The binder covered a surface of strands and loops on an endosialidase from Cellulosilyticum, where acidic and basic side chains lay beside a patch of valine, leucine and phenylalanine. All structures and binding outcomes here were computed, and none was measured.

Target sequence: MAVVNEIIRVEENGALSFGNYELQEKTKVVDFEVEGRFYKAKTFYEVTKLKRDGALVYESLPGTAVHQFKVTDNGVSFEVEGNGSSQITMELEPATDYKLIISDVTVGNIRSTVSGKLSFSVDCAKEAQTVEIKKVK

The starting binder was a nanobody, numbered sequentially along its chain like the target: QVQLQESGGGLVQAGGSLRLSCKASGIIVSDFAMTWYRQAPGKERELVALINREGTLKTVDSVKGRFTISRDNVQNTVYLEMNNLKPEDTAVYYCNAERSLLYPEYWGQGTQVTVSS

In silico complex, binder last:
Amino acid sequence: MAVVNEIIRVEENGALSFGNYELQEKTKVVDFEVEGRFYKAKTFYEVTKLKRDGALVYESLPGTAVHQFKVTDNGVSFEVEGNGSSQITMELEPATDYKLIISDVTVGNIRSTVSGKLSFSVDCAKEAQTVEIKKVK
Amino acid sequence: QVQLQESGGGLVQAGGSLRLSCKASGIIVSDFAMTWYRQAPGKERELVALINREGTLKTVDSVKGRFTISRDNVQNTVYLEMNNLKPEDTAVYYCNAERSLLYPEYWGQGTQVTVSS
Repeated sequence: MAVVNEIIRVEENGALSFGNYELQEKTKVVDFEVEGRFYKAKTFYEVTKLKRDGALVYESLPGTAVHQFKVTDNGVSFEVEGNGSSQITMELEPATDYKLIISDVTVGNIRSTVSGKLSFSVDCAKEAQTVEIKKVK
Repeated sequence: QVQLQESGGGLVQAGGSLRLSCKASGIIVSDFAMTWYRQAPGKERELVALINREGTLKTVDSVKGRFTISRDNVQNTVYLEMNNLKPEDTAVYYCNAERSLLYPEYWGQGTQVTVSS
């Protein structure tokens, strides 16, 4: 995998890829339109952040690169790389249980806050990781 | 139960004005990105104007300067003020509410706007 030099792009299959943690200075793309929604991406060594129409989609501290970010009816999946461990925060449905799967290992169930925030860590020190987040019914 | 109810459409002569309303129940409009879309016969649905959760406004170029989106949090209603209407603005106008990933998206039933020459 590699950093996203365009900061954000749409892949041929419709998934999003974004983030360049190798940048030394904050770089932004604003008003990136995909299917009637407007994305703002901000990324460099310290942070990668993606918002859609004012709602948080993804934030990592420190920065990461994300590939093949996909949203389905009941889940989110993506690939993430970075220089080490990153704290990831997303906004999903409030006060809802989600199953977290990292590189095909079920980590457990985590619950979003009343504001919809879901936070977890991913360790990318050795290799890029896949993340799957699925609603628990 | 969530409901978005559009109103204010109708028949108007070119150059005229209309104000569309989208009254929400079951949600609080300020928690959502609220968007007006329109769909003319034989065409794909297109974005017209959006007000996001942070209050940022977006308007497509074809209606910029003529249409204004606004939000009344007391009435829990979103408006589309349409001025200097043209025949090409003829469409069904839909109100949409979206929040976060995996959160349900809501649509109104639509209101017809017809602009005669």

Each candidate was built on the best design so far, called the template.

## Candidate 1

Arg99Ser and Ser100Pro changed CDR3. Arg99 had only grazed the target, while Ser100 lay against target Glu91 and Leu92, hydrogen-bonding to the latter's backbone. For this pair, predicted binding was much lower. Proline kept the packing but, lacking a donor, lost the bond, which may have contributed.

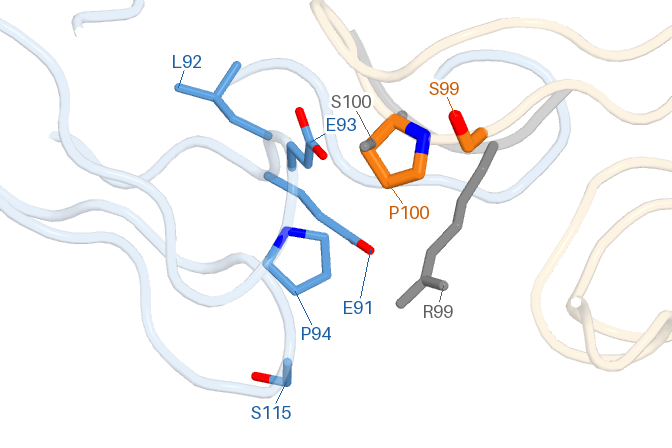
Arg99Ser and Ser100Pro near target Glu91 and Leu92, with old side chains gray, new ones orange and target residues blue. Dashes in these pictures mark polar contacts in a single prediction; the description keeps to bonds found in a majority of the models.

## Candidate 2

Arg53Pro replaced a CDR2 residue that touched target Ala55 and formed a salt bridge with Glu91. Asn96His replaced a CDR3 hydrogen-bond partner of target Arg37. Together they likely disfavored complex formation strongly. Pro53 rested on target Asp53 and His96 found no stable partner, so two polar links had gone, either of which could have mattered.

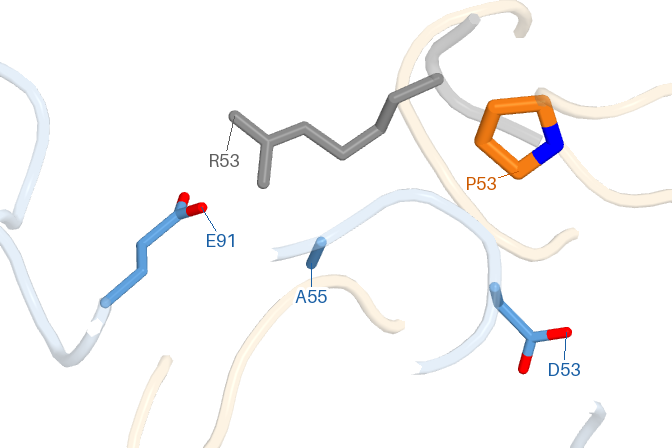
Arg53Pro with target Asp53, Ala55 and Glu91.

## Candidate 3

Arg99Tyr changed the lightly engaged arginine, and Leu101Gly removed a CDR3 side chain nestled against target Phe69, Val71 and Leu92. Relative to the template, the predicted interaction was far weaker. No reliable binding arrangement emerged, leaving the loss of hydrophobic contact a plausible but unconfirmed cause.

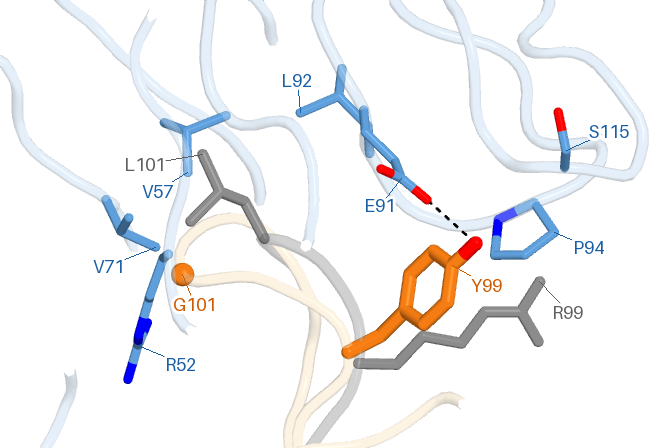
Arg99Tyr and Leu101Gly near target Val71, Glu91 and Leu92.

## Candidate 4

Arg53Glu reversed the binder's charge opposite target Glu91, and Leu101Arg put a charge where leucine had met the hydrophobic patch. This binder was expected to stick much worse than the template. The model could not place it confidently, though charge repulsion and the cost of burying arginine were both reasonable suspects.

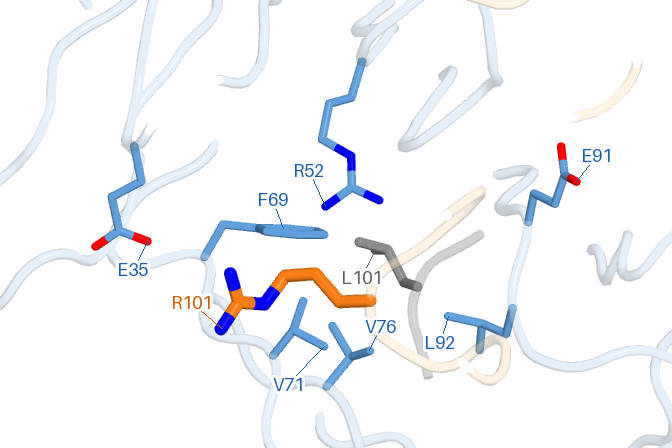
Leu101Arg near target Phe69, Val71 and Leu92.

## Candidate 5

Asn96Asp altered the hydrogen-bond partner of target Arg37, and Pro104Asn changed a CDR3 residue with no lasting target contact. The variant's predicted affinity sank far below the template's. Asp96 formed a salt bridge with that arginine, while binder Thr35 lost its bond to it and Asn104 stayed free. These contacts did not explain so large a drop.

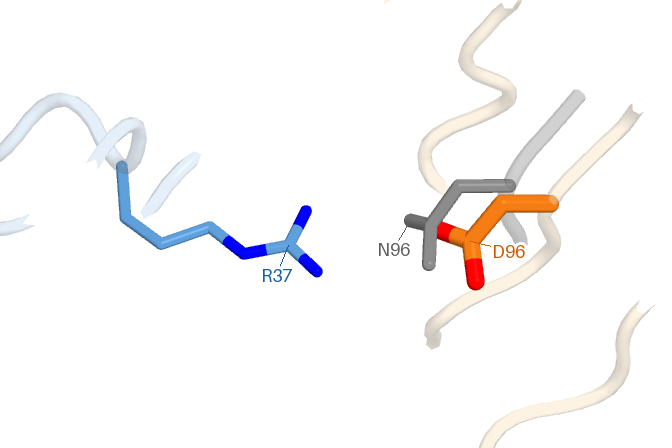
Asn96Asp with target Arg37.

## Candidate 6

Asn52Ser shortened a CDR2 residue resting on target Asp53. Leu102Tyr enlarged a CDR3 residue that touched target Asn74, Gly75, Val76, Leu92 and Tyr98 and bonded through its backbone to Lys135. The modelled interaction lost strength against the template. Ser52 kept its contact, while Tyr102 moved onto target Phe69, Val71 and Met90 and bonded to the Val57 backbone. The ring may have competed with binder Leu101 for that patch.

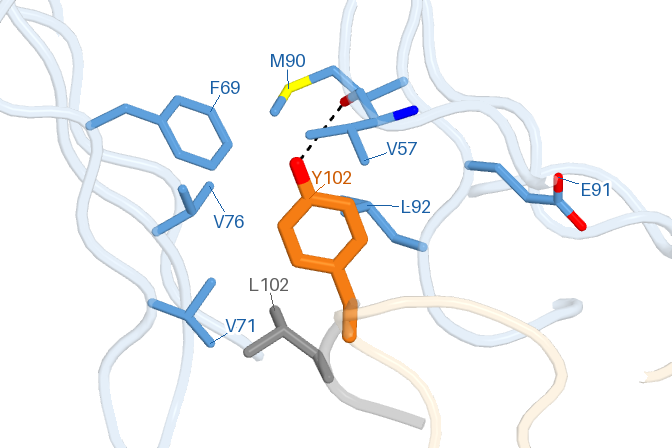
Leu102Tyr with target Val57, Phe69, Val71 and Met90.

## Candidate 7

Arg53Leu removed the binder's charge facing target Glu91, Arg99Gln changed a marginal contact, and Leu101Gly stripped the side chain from the hydrophobic patch. For this trio, computed binding was much lower. No trustworthy complex was obtained, as with both earlier candidates that took hydrophobic character from position 101.

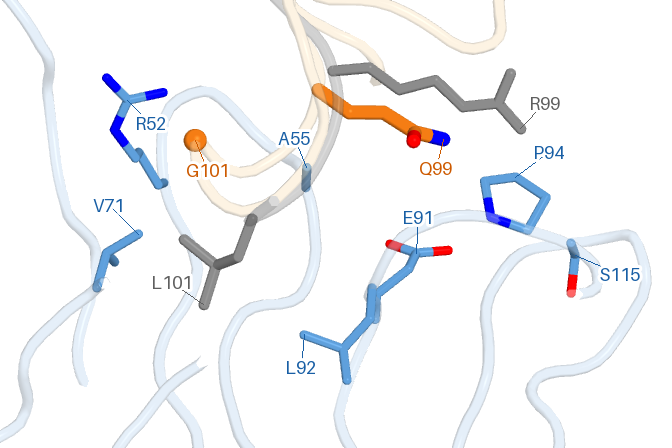
Arg99Gln and Leu101Gly near target Val71, Glu91 and Leu92.

## Candidate 8

Lys58Arg changed a CDR2 residue that paired with target Asp31 and lay on Phe38. Glu98Ala removed CDR3 salt bridges to target Arg37 and Arg52, along with an acid close to Asp53. Pro104Arg altered a noncontacting position. The combination likely favored complex formation, and it became the template.

Arg58 kept both contacts, Ala98 only brushed target Arg37, and Arg104 had no steady partner. Binder Arg53 gained a backbone bond to target Asp53, and binder Arg99 one to target Arg52. Relief of repulsion near Asp53 may have outweighed the lost bridges, though no replacement was tested alone.

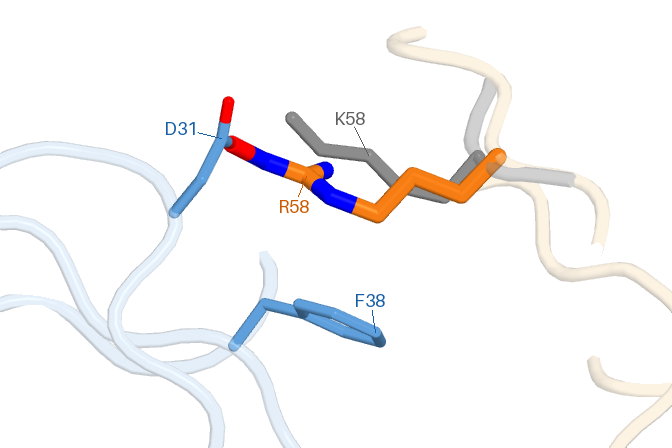
Lys58Arg with target Asp31 and Phe38.

## Candidate 9

Arg53Gly removed the side chain spanning target Gly54, Ala55 and Glu91, and Ser100Pro replaced the serine bonded to target Leu92. Relative to the new template, the predicted interaction was weaker. The binder shifted, with Pro100 settling on target Arg52, Ala55 and Val57 and Gly53 holding nothing. The missing arginine contacts were a likely cost.

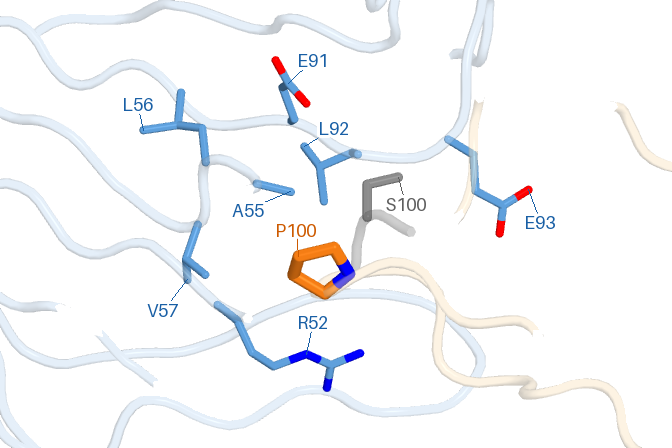
Ser100Pro with target Arg52, Ala55, Val57 and Leu92.

## Candidate 10

Asn96Trp replaced the hydrogen-bond partner of target Arg37, and Leu102Asn made the residue against target Val76 and Leu92 polar. This binder was predicted to stick far worse than the template. Trp96 leaned on the arginine without bonding, and Asn102 turned to the backbones of target Thr72 and Asp73. Those bonds apparently could not repay what was lost.

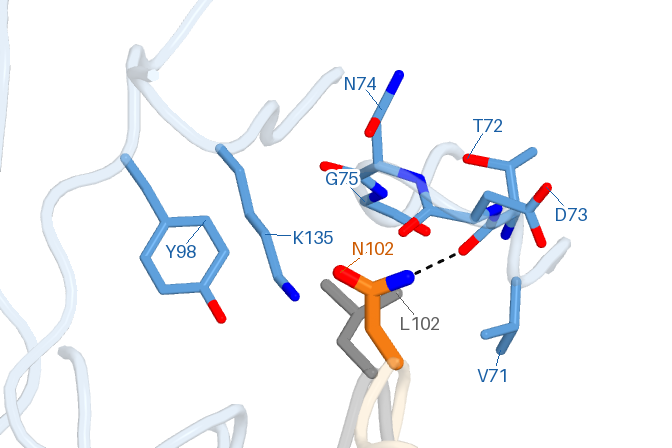
Leu102Asn with target Thr72, Asp73 and Asn74.

## Candidate 11

Ala33Arg enlarged a CDR1 residue touching target Asp53. Leu50Phe changed a CDR2 residue that skimmed target Gly36 to Phe38 and Asp53, and Leu102Tyr replaced the leucine beside target Val76. Predicted affinity fell far below the template's.

Arg33 paired with target Asp53 but approached Arg37, Phe50 met target Phe38, and Tyr102 bonded to the target's Asn74 and Gly75 backbones. Binder Arg53 lost its backbone bond, so three larger side chains may have disturbed the fit.

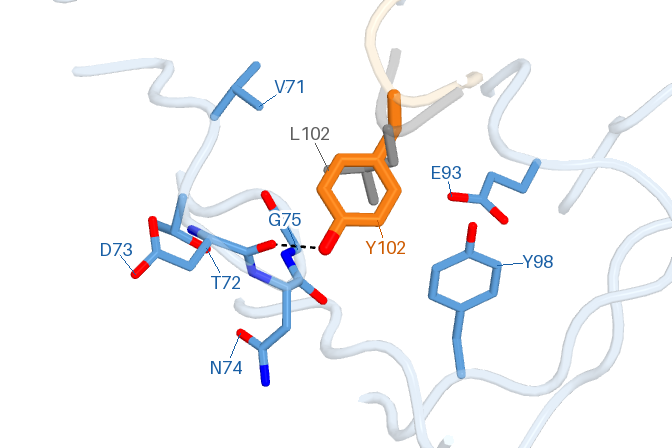
Leu102Tyr with target Val71, Asn74, Gly75 and Glu93.

## Candidate 12

Leu101Met and Leu102Met replaced the two CDR3 leucines, which had lain on target Phe69, Val71, Val76 and Leu92. The computed interaction lost strength against the template. Both methionines still found hydrophobic partners, but binder Ser100 lost its hold on target Leu92. Flexible, unbranched side chains may have seated the loop less firmly.

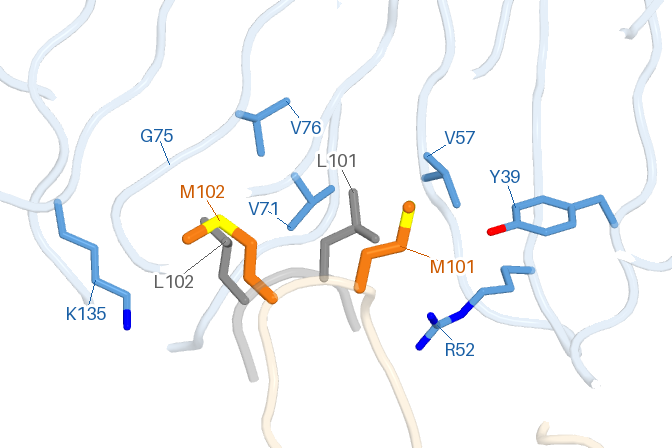
Leu101Met and Leu102Met with target Val57, Val71 and Val76.

## Candidate 13

Arg53Leu removed the bridge to target Glu91, Leu101Val shortened the residue on the hydrophobic patch, and Tyr103Asp replaced a CDR3 ring resting on target Pro94. For this set, predicted binding was lower. Leu53 kept the backbone bond and packing, Val101 no longer reached target Phe69 or Leu92, and Asp103 sat near target Glu93. Lost charge pairing, shorter reach and repulsion could each have contributed.

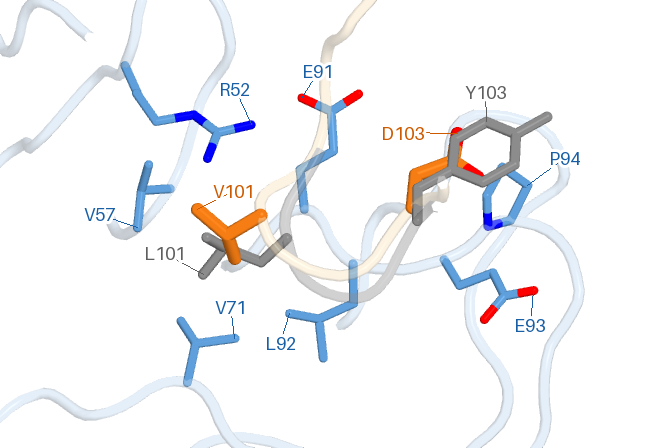
Leu101Val and Tyr103Asp with target Val57, Val71 and Glu93.

## Candidate 14

Glu54Arg reversed a CDR2 charge paired with target Lys51, and Ser100Gly removed the side chain beside target Glu91 and Leu92. The pair likely disfavored complex formation by a wide margin. Arg54 now faced the lysine's like charge, and Gly100 made only a backbone bond to target Arg52. Repulsion and a looser loop were plausible causes.

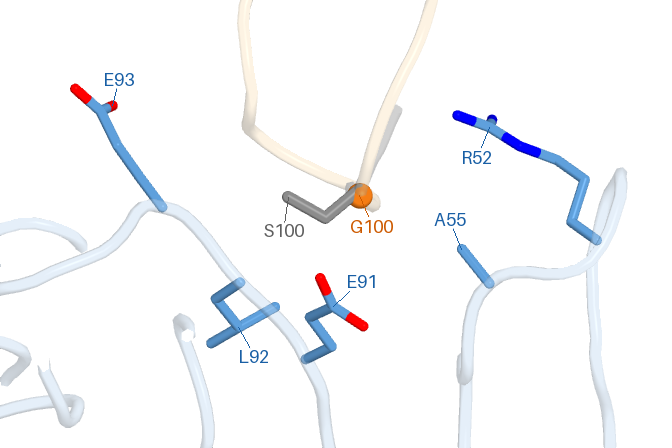
Ser100Gly with target Arg52, Glu91 and Leu92.

## Candidate 15

Ala98Glu restored the acid where alanine had brushed target Arg37, and Ser100Pro replaced the serine bonded to target Leu92. Relative to the template, the modelled interaction was much weaker. Glu98 regained its bridges to target Arg37 and Arg52 but again neighbored Asp53, while Pro100 lay on target Arg52, Ala55 and Val57. This fitted the idea that an acid at 98 was costly, without isolating it.

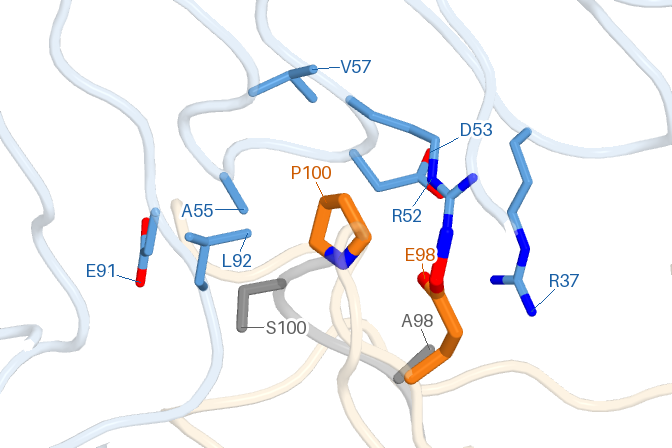
Ala98Glu and Ser100Pro with target Arg37, Arg52, Asp53 and Val57.

## Candidate 16

Leu50Arg replaced the leucine skimming target Gly36 to Phe38 and Asp53, and Asn52Asp changed its CDR2 neighbor, which rested on that aspartate. This binder was expected to stick better than the template, and both replacements were carried forward.

Arg50 formed a salt bridge with target Asp53 and bonded to the Gly36 backbone, despite lying against Arg37. Asp52 kept the old contact. Arginine at 33 had made similar contacts in a candidate that fared badly, so the point of attachment or the accompanying replacements probably mattered.

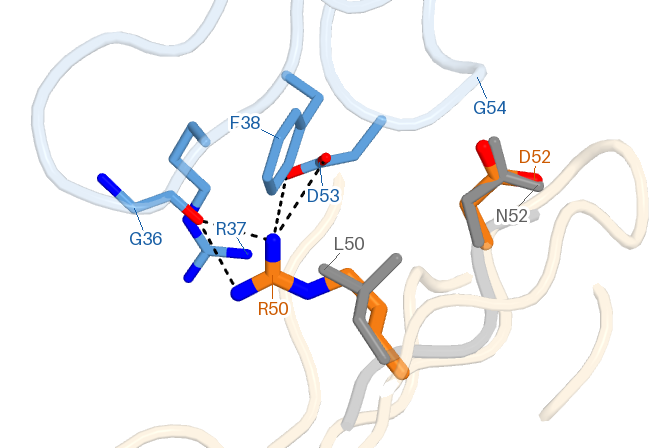
Leu50Arg and Asn52Asp with target Gly36, Arg37 and Asp53.

## Candidate 17

Ser100Pro replaced the serine bonded to target Leu92, and Leu102Ile changed the leucine lying on target Asn74 to Val76 and Leu92. The variant's predicted affinity rose above the template's, and both replacements were kept.

Pro100 lay on target Arg52, Ala55 and Val57, and Ile102 moved to target Glu93. Binder Arg99 took over bonding to the target's Leu92 backbone, while Leu101 added contacts with target Met90 and Glu91. Proline had appeared in three losing candidates, so any benefit probably depended on the surrounding residues.

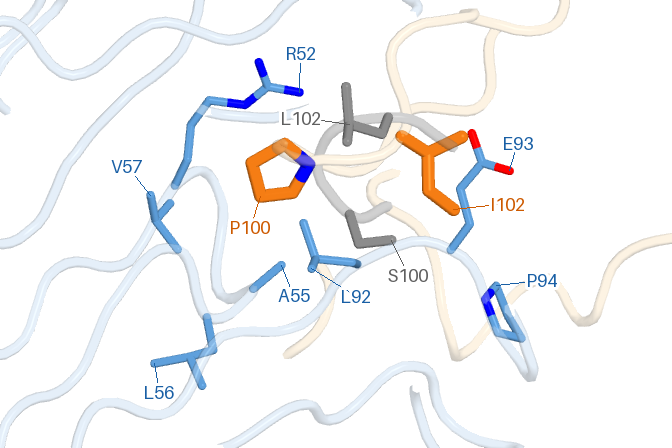
Ser100Pro and Leu102Ile with target Arg52, Ala55, Val57 and Glu93.

## What the target wanted

Candidate 17 was the best overall, with a confidently modelled interface and predicted binding far above the start. It carried Leu50Arg, Asn52Asp, Lys58Arg, Glu98Ala, Ser100Pro, Leu102Ile and Pro104Arg.

Final sequence: QVQLQESGGGLVQAGGSLRLSCKASGIIVSDFAMTWYRQAPGKERELVARIDREGTLRTVDSVKGRFTISRDNVQNTVYLEMNNLKPEDTAVYYCNAARPLIYREYWGQGTQVTVSS

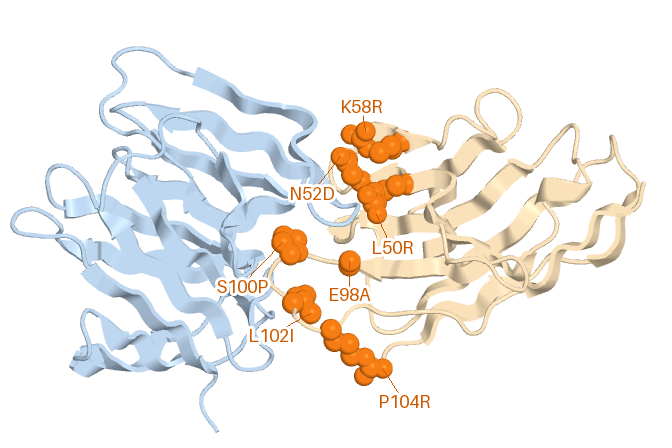
The final complex, with the target pale blue, the binder pale orange and side chains differing from the start as orange spheres.

Replacements always came in groups, so each preference was an inference. In CDR2, the predictions favored complementary charges: binder Arg50 against target Asp53, Arg53 against Glu91, Glu54 against Lys51, and Arg58 against Asp31. In CDR3, they favored retaining Asn96 as a small, neutral partner for target Arg37, which binder Glu105 also engaged, and placing alanine at 98.

At the hydrophobic patch, they favored binder Leu101 against target Val57, Phe69, Met90 and Leu92. Around it, Arg99 bonded to target backbone, Pro100 paired well with Ile102, and Tyr103 lay on target Val71 to Asp73.

The predictions argued against shrinking or charging binder position 101, giving up Arg53 or Asn96, and placing a base at 54, an acid at 98 or 103, or tyrosine or asparagine at 102. They favored an added salt bridge only where its surroundings also fitted.